The target is a VRR-NUC domain-containing protein from Deinococcus, possibly one domain of it: MDLTEAETEAQISDILIRHGWYPVKTDAALVIRGRGRVPRSHIPQGFPDMTYLLALSGTPLCLAALVETKTVTGKLSDAQTAKHAELRDLYGIRTHVLREPAQALALVGEGRRVVGLLRDRQQGRGP

The starting binder is a nanobody: QVQLVESGGGLVQPGRSLRLSCAASGYDISSKSSAWYRQAPGKQRELVASILFDDFTYYADSVKGRFTISRDNGKNTVYLQMNSLKPEDTAVYYCNVDAGKYWGQGTQVTVSS

Structure prediction before any mutation:
């Protein structure tokens, strides 16, 4: 049973939301304006469609997971490929291409690992 | 060779209980996520319960308070205790380990009068 891209994204979001992540739609939508097409927002072309945020309580920061959802056989567009490479190569920012909702559990686990290390340090248990 | 073998499914009356087991071989599940998914005919597969590396558990709203996921690292096995079963729990239940990496073949649960 193959999910559509939208169905896959919805299930990924449900998993992450129920584990405390806040979802933000970060796709660059194009609209007709005058004689050309421009982004409706200032989101860069090819940026991952979803950004999920997780609190780091007791700090001024949060975690962010940048997620592009594809079907099992779906391919990244040229714009997506280029943007993911830019984020990785120039900024060291990882992006995640998820094709199956269960893969979201890996992000949940990583977030809990980081939060756990932070809690240990705040309680004087870390190095 | 990694294998996940589900067992414990069957036909039961509403209000009864079943315990599903997922025995893993060829892969140590103790530091990984494990989950149970289900799929009813004509419906999308849905996450039912998960247990993470740190024993943090999650349950779908439709099963919370009735189902319990657990793990026995000594037996390399994940369980789903299903109490107060309802007809809407009828589905094929799939074991998943390591965030979608490994899947069992599924076990049928049918709740019918």
């Amino acid at each position: 049973m193959d999910l559509t891209e939208a169905e896959t994204e919805a299930q990924i979001s449900d998993i992450l939301i129920r584990h405390g992540w806040y979802p933000v739609k970060t796709d660059a939508a194009l609209v007709i304006r005058g004689r050309g097409r421009v982004p409706r927002s200032h989101i860069p072309q090819g940026f991952p469609d979803m950004t999920y945020l997780l609190a780091l309580s007791g700090t001024p920061l949060c975690l962010a997971a940048l997620v592009e959802t594809k079907t099992v056989t779906g391919k990244l567009s040229d714009a997506q490929t280029a943007k993911h490479a830019e984020l990785r190569d120039l900024y060291g920012i990882r992006t995640h291409v998820l094709r199956e909702p269960a893969q979201a559990l890996a992000l949940v686990g990583e977030g809990r690992r980081v939060v756990g290390l932070l809690r240990d340090r705040q309680q004087g248990r870390g190095p | 060779q990694v294998q996940l073998v589900e067992s414990g499914g069957g036909l039961v009356q509403p209000g009864r209980s079943l315990r599903l087991s997922c025995a893993a071989s060829g892969y140590d599940i103790s530091s990984k996520s494990s989950a149970w998914y289900r799929q009813a005919p004509g419906k999308q597969r849905e996450l039912v319960a998960s247990i993470l590396f740190d024993d943090f558990t999650y349950y779908a709203d439709s099963v919370k308070g009735r189902f319990t996921i657990s793990r026995d690292n000594g037996k390399n096995t994940v369980y789903l205790q299903m109490n107060s079963l309802k007809p809407e729990d009828t589905a094929v239940y799939y074991c998943n380990v390591d965030a979608g990496k490994y899947w069992g073949q599924g076990t049928q649960v049918t709740v019918s009068s």

The site is mostly helical. The target presents hydrophobic side chains (I15, L105, V108), small residues (A102, A106, G109) and H19, along with three arginines (R18, R112, R113) and two glutamates (E7, E100). The nanobody meets it with both CDR and framework residues, numbered here sequentially along the chain. None of these binders has been made or assayed, so every structure and binding effect is a prediction.

## Variant 1: F53D + A99N

With F53D + A99N, predicted binding is greatly reduced from the starting design. Binder F53, in CDR2, lies against target G109, R112 and R113, while A99, in CDR3, sits against target L105 and A106. The variant cannot be placed reliably on the target. Both replacements put polar groups where nonpolar ones made contact, and either could be responsible.

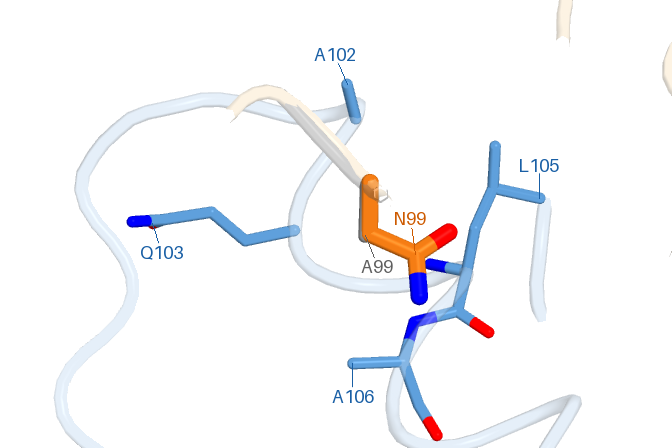
A99N, overlaid on the earlier design's pose near target A102, Q103, L105 and A106, with the old side chain gray, the new one orange and target residues blue. The close-ups each come from a single predicted structure, whose polar contacts are dashed; the discussion ignores those that don't recur across predictions.

## Variant 2: A35R

A35R sharply reduces predicted binding. The CDR1 alanine only grazes target L105, and with arginine the model settles on no clear pose. A long, charged side chain probably finds neither room nor a partner beside that leucine.

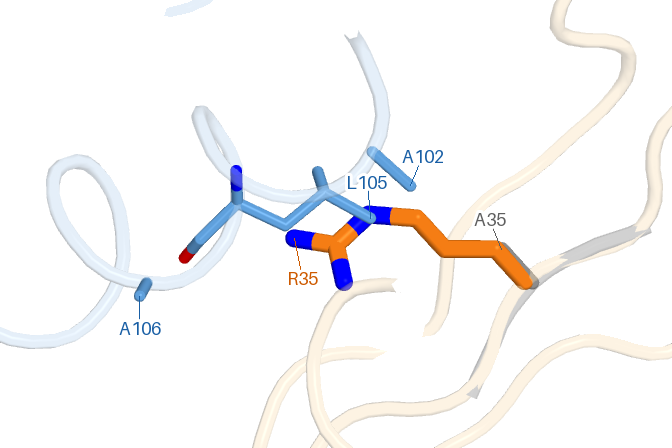
A35R, overlaid on the earlier design's pose, with target A102, L105 and A106.

## Variant 3: F56L

For F56L, predicted binding is much reduced. The CDR2 phenylalanine rests against target H19 and R112, whereas the leucine variant has no dependable pose. Flat aromatic rings pair well with histidine and arginine, so hydrophobicity alone may be insufficient here.

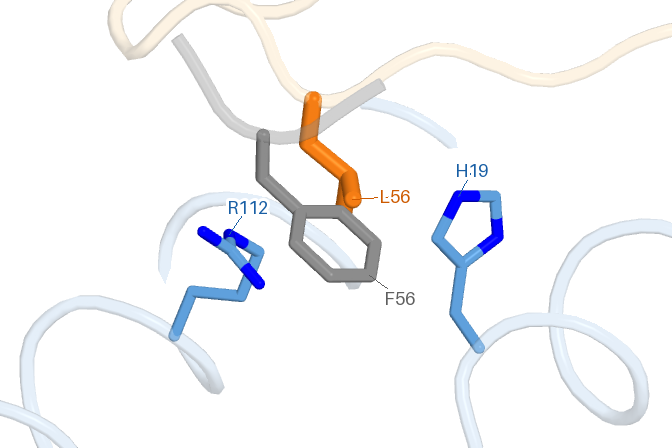
F56L with target H19 and R112.

## Variant 4: Y59Q

Y59Q reduces predicted binding. This CDR2 tyrosine makes only marginal contact with target R18, yet the pose becomes uncertain with glutamine. So little contact does not explain the loss; the ring may support the nanobody's own structure.

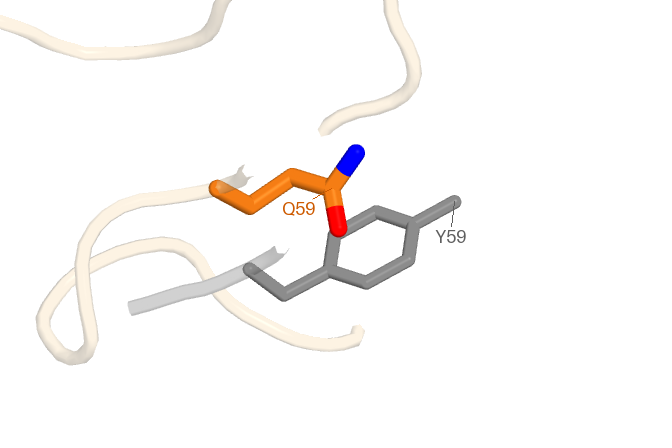
Y59Q, with no target residue close enough to be drawn.

## Variant 5: D98G

With D98G, predicted binding is reduced. D98, in CDR3, has no lasting contact with the target, and the glycine variant cannot be positioned with confidence. The effect may be indirect, since glycine could loosen the loop that presents binder A99.

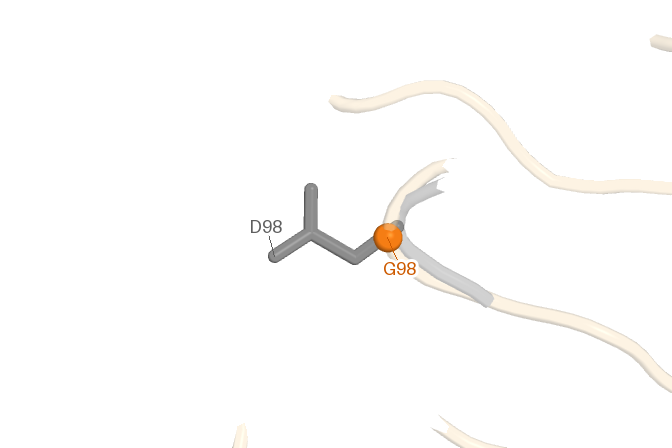
D98G, with no target residue within drawing range.

## Variant 6: S50Y

S50Y greatly improves predicted binding. The CDR2 serine touches target L105; tyrosine keeps that contact and adds a hydrogen bond to target H19. Its ring offers the leucine a broad surface while carrying a hydroxyl much farther out than serine can, which probably explains the gain.

The surrounding interface adjusts. Binder S33 now meets target L105, while binder Q44 loses its hydrogen bond to target Q11, and binder L47 and Y58 lose their packing against target I15 and H19, respectively. S50Y is carried forward into the best design so far.

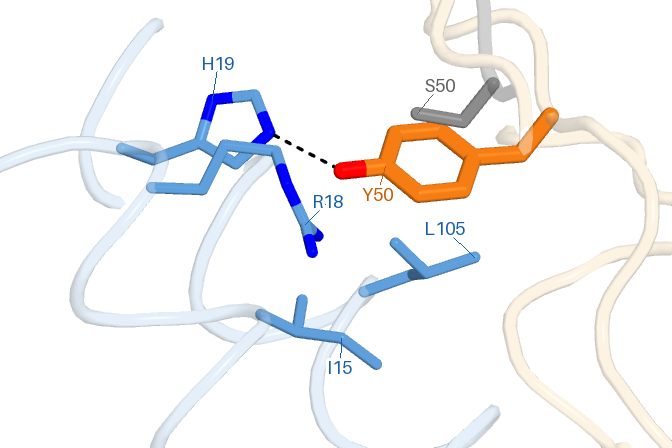
S50Y with target I15, R18, H19 and L105.

## Variant 7: D55G

D55G leaves predicted binding essentially unchanged. Neither residue at this CDR2 position engages the target consistently, which fits the neutral result. Binder W103 picks up a contact with target A102, to no evident benefit, and the replacement is not kept.

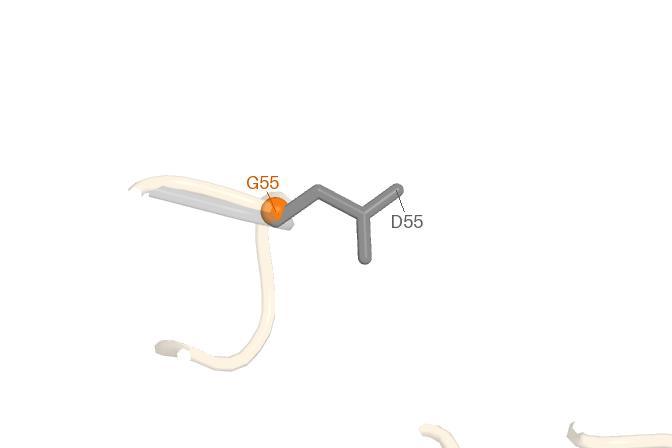
D55G, with no target residue near enough to be shown.

## Variant 8: S31D + F53H

Predicted binding is improved by S31D + F53H. In CDR1, residue 31 keeps its backbone hydrogen bond to target R113, and the aspartate adds a salt bridge to that arginine. In CDR2, histidine preserves the phenylalanine's contacts with target G109 and R113 but gives up R112. A carboxylate and a polar ring both seem suited to this basic patch, though their contributions cannot be separated here. Both join S50Y in the best design so far.

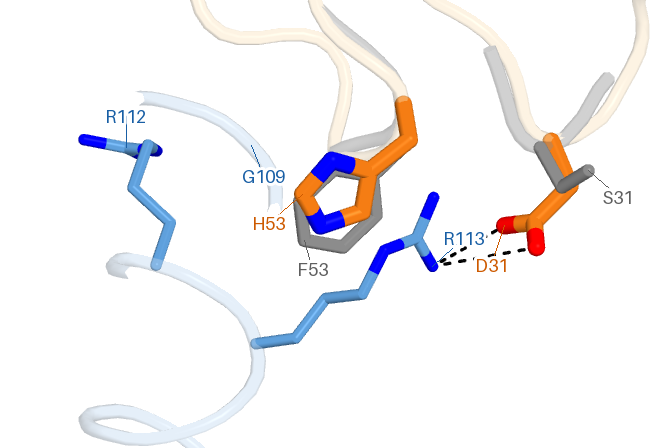
S31D and F53H with target G109, R112 and R113.

## Variant 9: S33K + Y58F

S33K + Y58F greatly reduces predicted binding. Binder S33, in CDR1, touches target L105, and Y58, in CDR2, both leans on target R18 and hydrogen bonds to it. No reliable pose emerges for the variant. Lysine brings bulk and charge toward a leucine, while phenylalanine lacks the hydrogen-bonding hydroxyl; either could account for the loss.

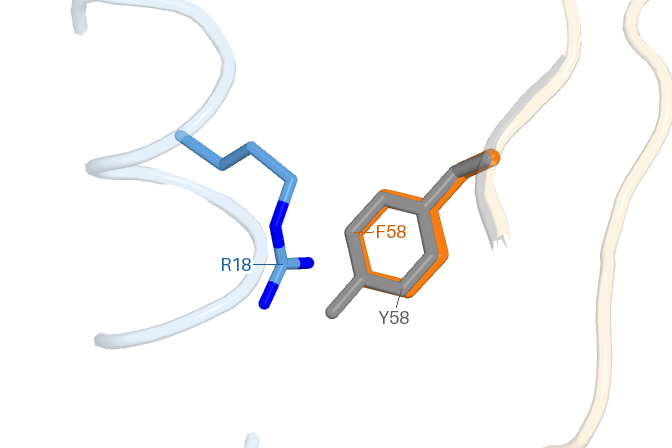
Y58F, overlaid on the earlier design's pose, with target R18.

## Variant 10: D54A

With D54A, predicted binding is sharply reduced. The CDR2 aspartate forms a salt bridge with target R112. Alanine cannot, and the pose becomes uncertain, suggesting that this charge pair helps anchor the loop.

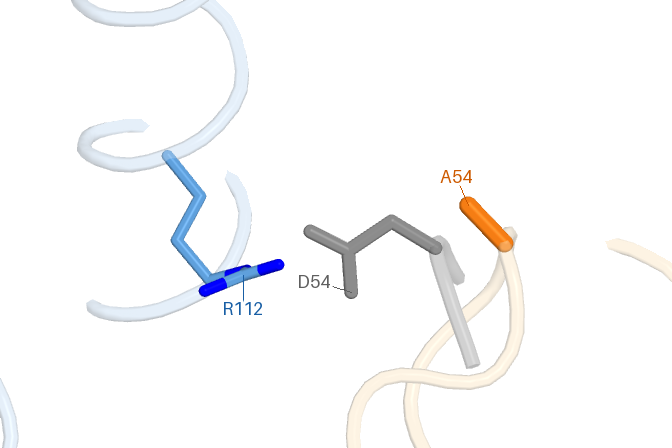
D54A with target R112.

## Variant 11: D31Y

D31Y reduces predicted binding. The CDR1 backbone still hydrogen bonds to target R113, but the salt bridge disappears and the ring makes no new contact. From this variant alone, the cause could be lost charge or added bulk.

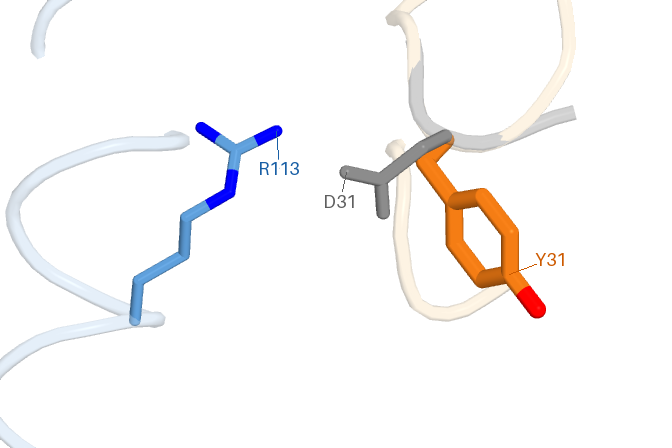
D31Y with target R113.

## Variant 12: L52D + Y58R

For L52D + Y58R, predicted binding is greatly reduced. In the best design so far, these CDR2 residues lie against target R112 and R18, respectively, with Y58 also making a hydrogen bond. The variant has no well-defined placement. Arginine at 58 may repel target R18, and aspartate at 52 removes a nonpolar surface, but neither effect is isolated.

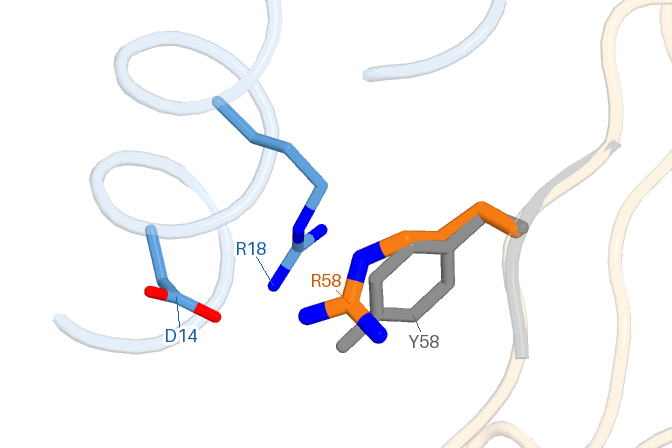
Y58R, overlaid on the earlier design's pose, with target D14 and R18.

## Variant 13: Y50T + F56L

Y50T + F56L leaves predicted binding much reduced. Both CDR2 rings contact target H19, with Y50 also reaching target L105 and F56 reaching R112. Without them, the model cannot place the binder reliably. F56L was already damaging alone in the starting design, so this says little about threonine itself.

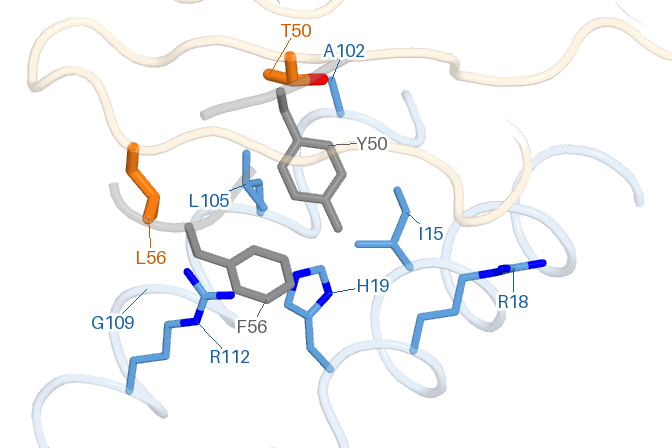
Y50T and F56L with target I15, R18, H19, A102, L105, G109 and R112.

## Variant 14: D54P

Predicted binding is greatly reduced by D54P. Proline cannot make the aspartate's salt bridge to target R112, and the pose is again unresolved. It may also distort CDR2, but the similar result with alanine points to the missing carboxylate as the shared cause.

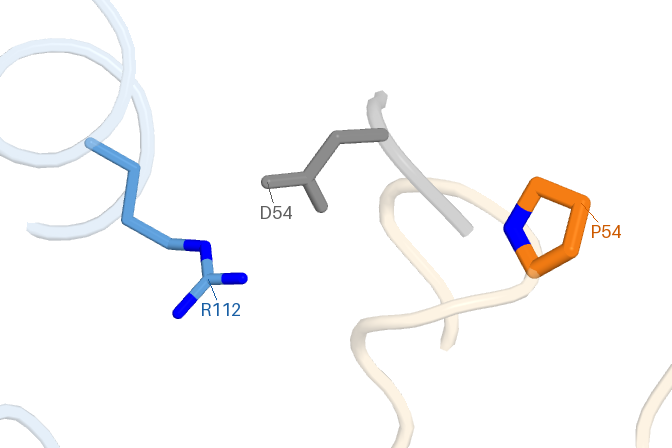
D54P, overlaid on the earlier design's pose, with target R112.

## Variant 15: Y50F

Y50F sharply reduces predicted binding. Phenylalanine still meets target L105 and now touches A102, but the hydrogen bond and packing with target H19 are gone. The pose shifts: binder D31 loses both links to target R113, and binder L52 leaves R112. Since only a hydroxyl has been removed, that group appears to hold the nanobody in register. Serine at 50 has a hydroxyl too, but presumably lacks the reach.

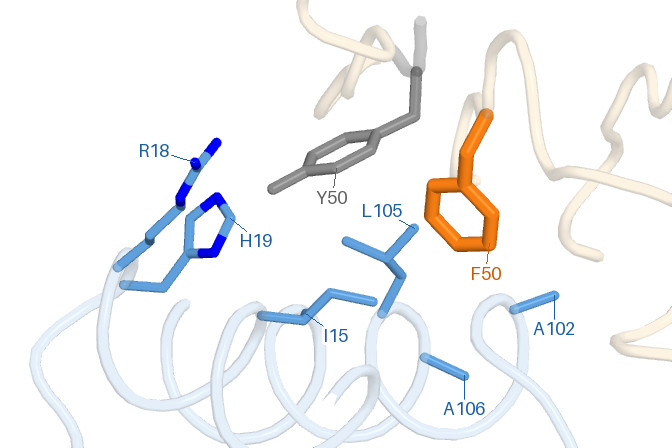
Y50F with target I15, R18, H19, A102, L105 and A106.

## Variant 16: N96L

With N96L, predicted binding is improved. This residue at the base of CDR3 only brushes target A102, before and after, so the contacts do not explain the gain. Leucine may suit the nonpolar surroundings or steady the loop. It is added to the best design so far.

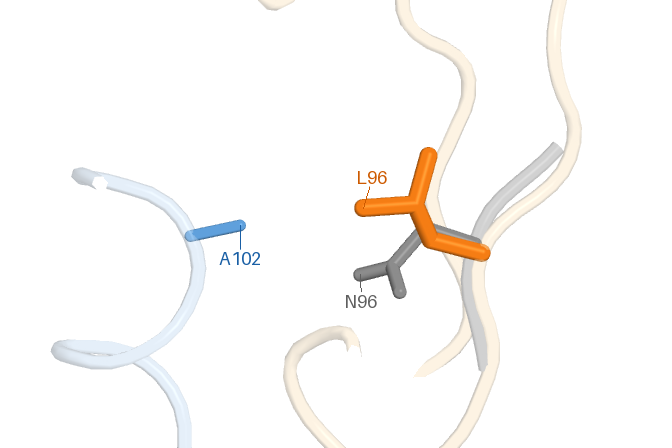
N96L with target A102.

## Variant 17: D31N

D31N leaves predicted binding about unchanged. Asparagine retains the backbone hydrogen bond to target R113 without the salt bridge. The charge at 31 therefore seems dispensable, and the earlier loss with tyrosine more likely reflects size or shape. This also cautions against crediting the salt bridge for the gain in variant 8. D31 stays.

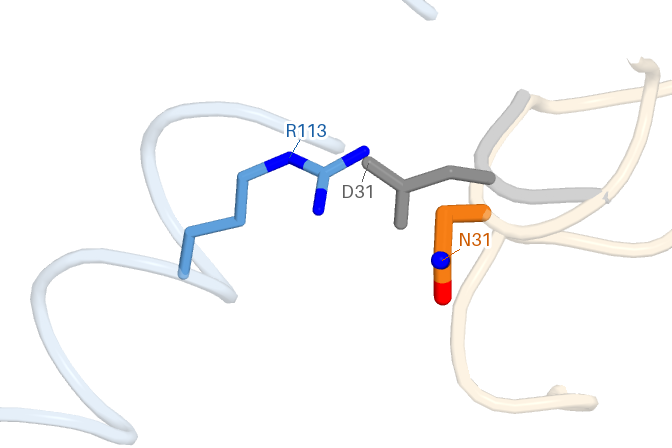
D31N with target R113.

## Variant 18: Y50G + L52I

Y50G + L52I greatly reduces predicted binding. In the best design so far, Y50 hydrogen bonds to target R18 and H19 and rests on L105; glycine keeps only a faint contact with L105. Isoleucine at 52 retains the contact with target R112 and adds L105 and V108.

Elsewhere, binder L47 gains target I15 and P101, and D54 gains packing against R112, but binder Y58 loses its hydrogen bond to R18 and A99 leaves L105 and A106. The new contacts evidently do not compensate. Given Y50F, removing the tyrosine is the likelier cause, although L52I is not tested alone.

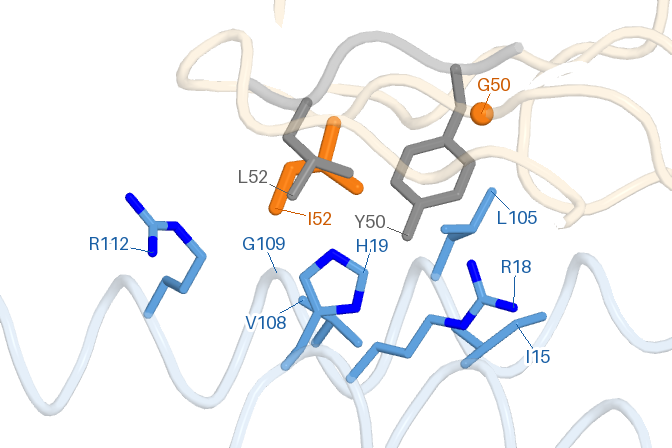
Y50G and L52I with target I15, R18, H19, L105, V108, G109 and R112.

## The resulting design

The best design overall carries S31D + S50Y + F53H + N96L: QVQLVESGGGLVQPGRSLRLSCAASGYDISDKSSAWYRQAPGKQRELVAYILHDDFTYYADSVKGRFTISRDNGKNTVYLQMNSLKPEDTAVYYCLVDAGKYWGQGTQVTVSS

Its predicted binding is greatly improved over the start, and its interface is modelled with confidence.

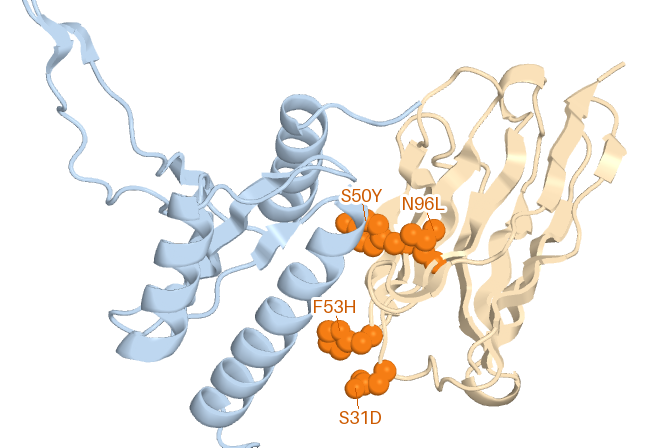
The whole final complex, with the target pale blue, the binder pale orange and side chains that differ from the start as orange spheres.

## What this target wants

The predictions favor an interface carried mainly by CDR2. Binder position 50 wants tyrosine, with its ring against target L105 and its hydroxyl reaching H19 and R18. Position 54 wants an acidic side chain for target R112, and position 56 an aromatic ring against H19 and R112. Binder L52, Y58 and A99 also make contacts worth preserving, though they were only changed in combinations.

Near target R113, the predictions favor a compact polar residue at binder position 31, either aspartate or asparagine, and accommodate histidine at 53. Leucine is preferred to asparagine at 96, for reasons the contacts leave unclear. Framework residues Y37, Q44, R45 and W103 complete the modelled interface around target E7, E100 and A102, but their importance is untested.

The predictions argue against removing the hydroxyl at binder position 50, the charge at 54 or the ring at 56, and against a bulky residue at 31 or a long, charged one at 35. Little contact does not guarantee freedom either: binder D55 tolerates glycine, but Y59 and D98 are best retained.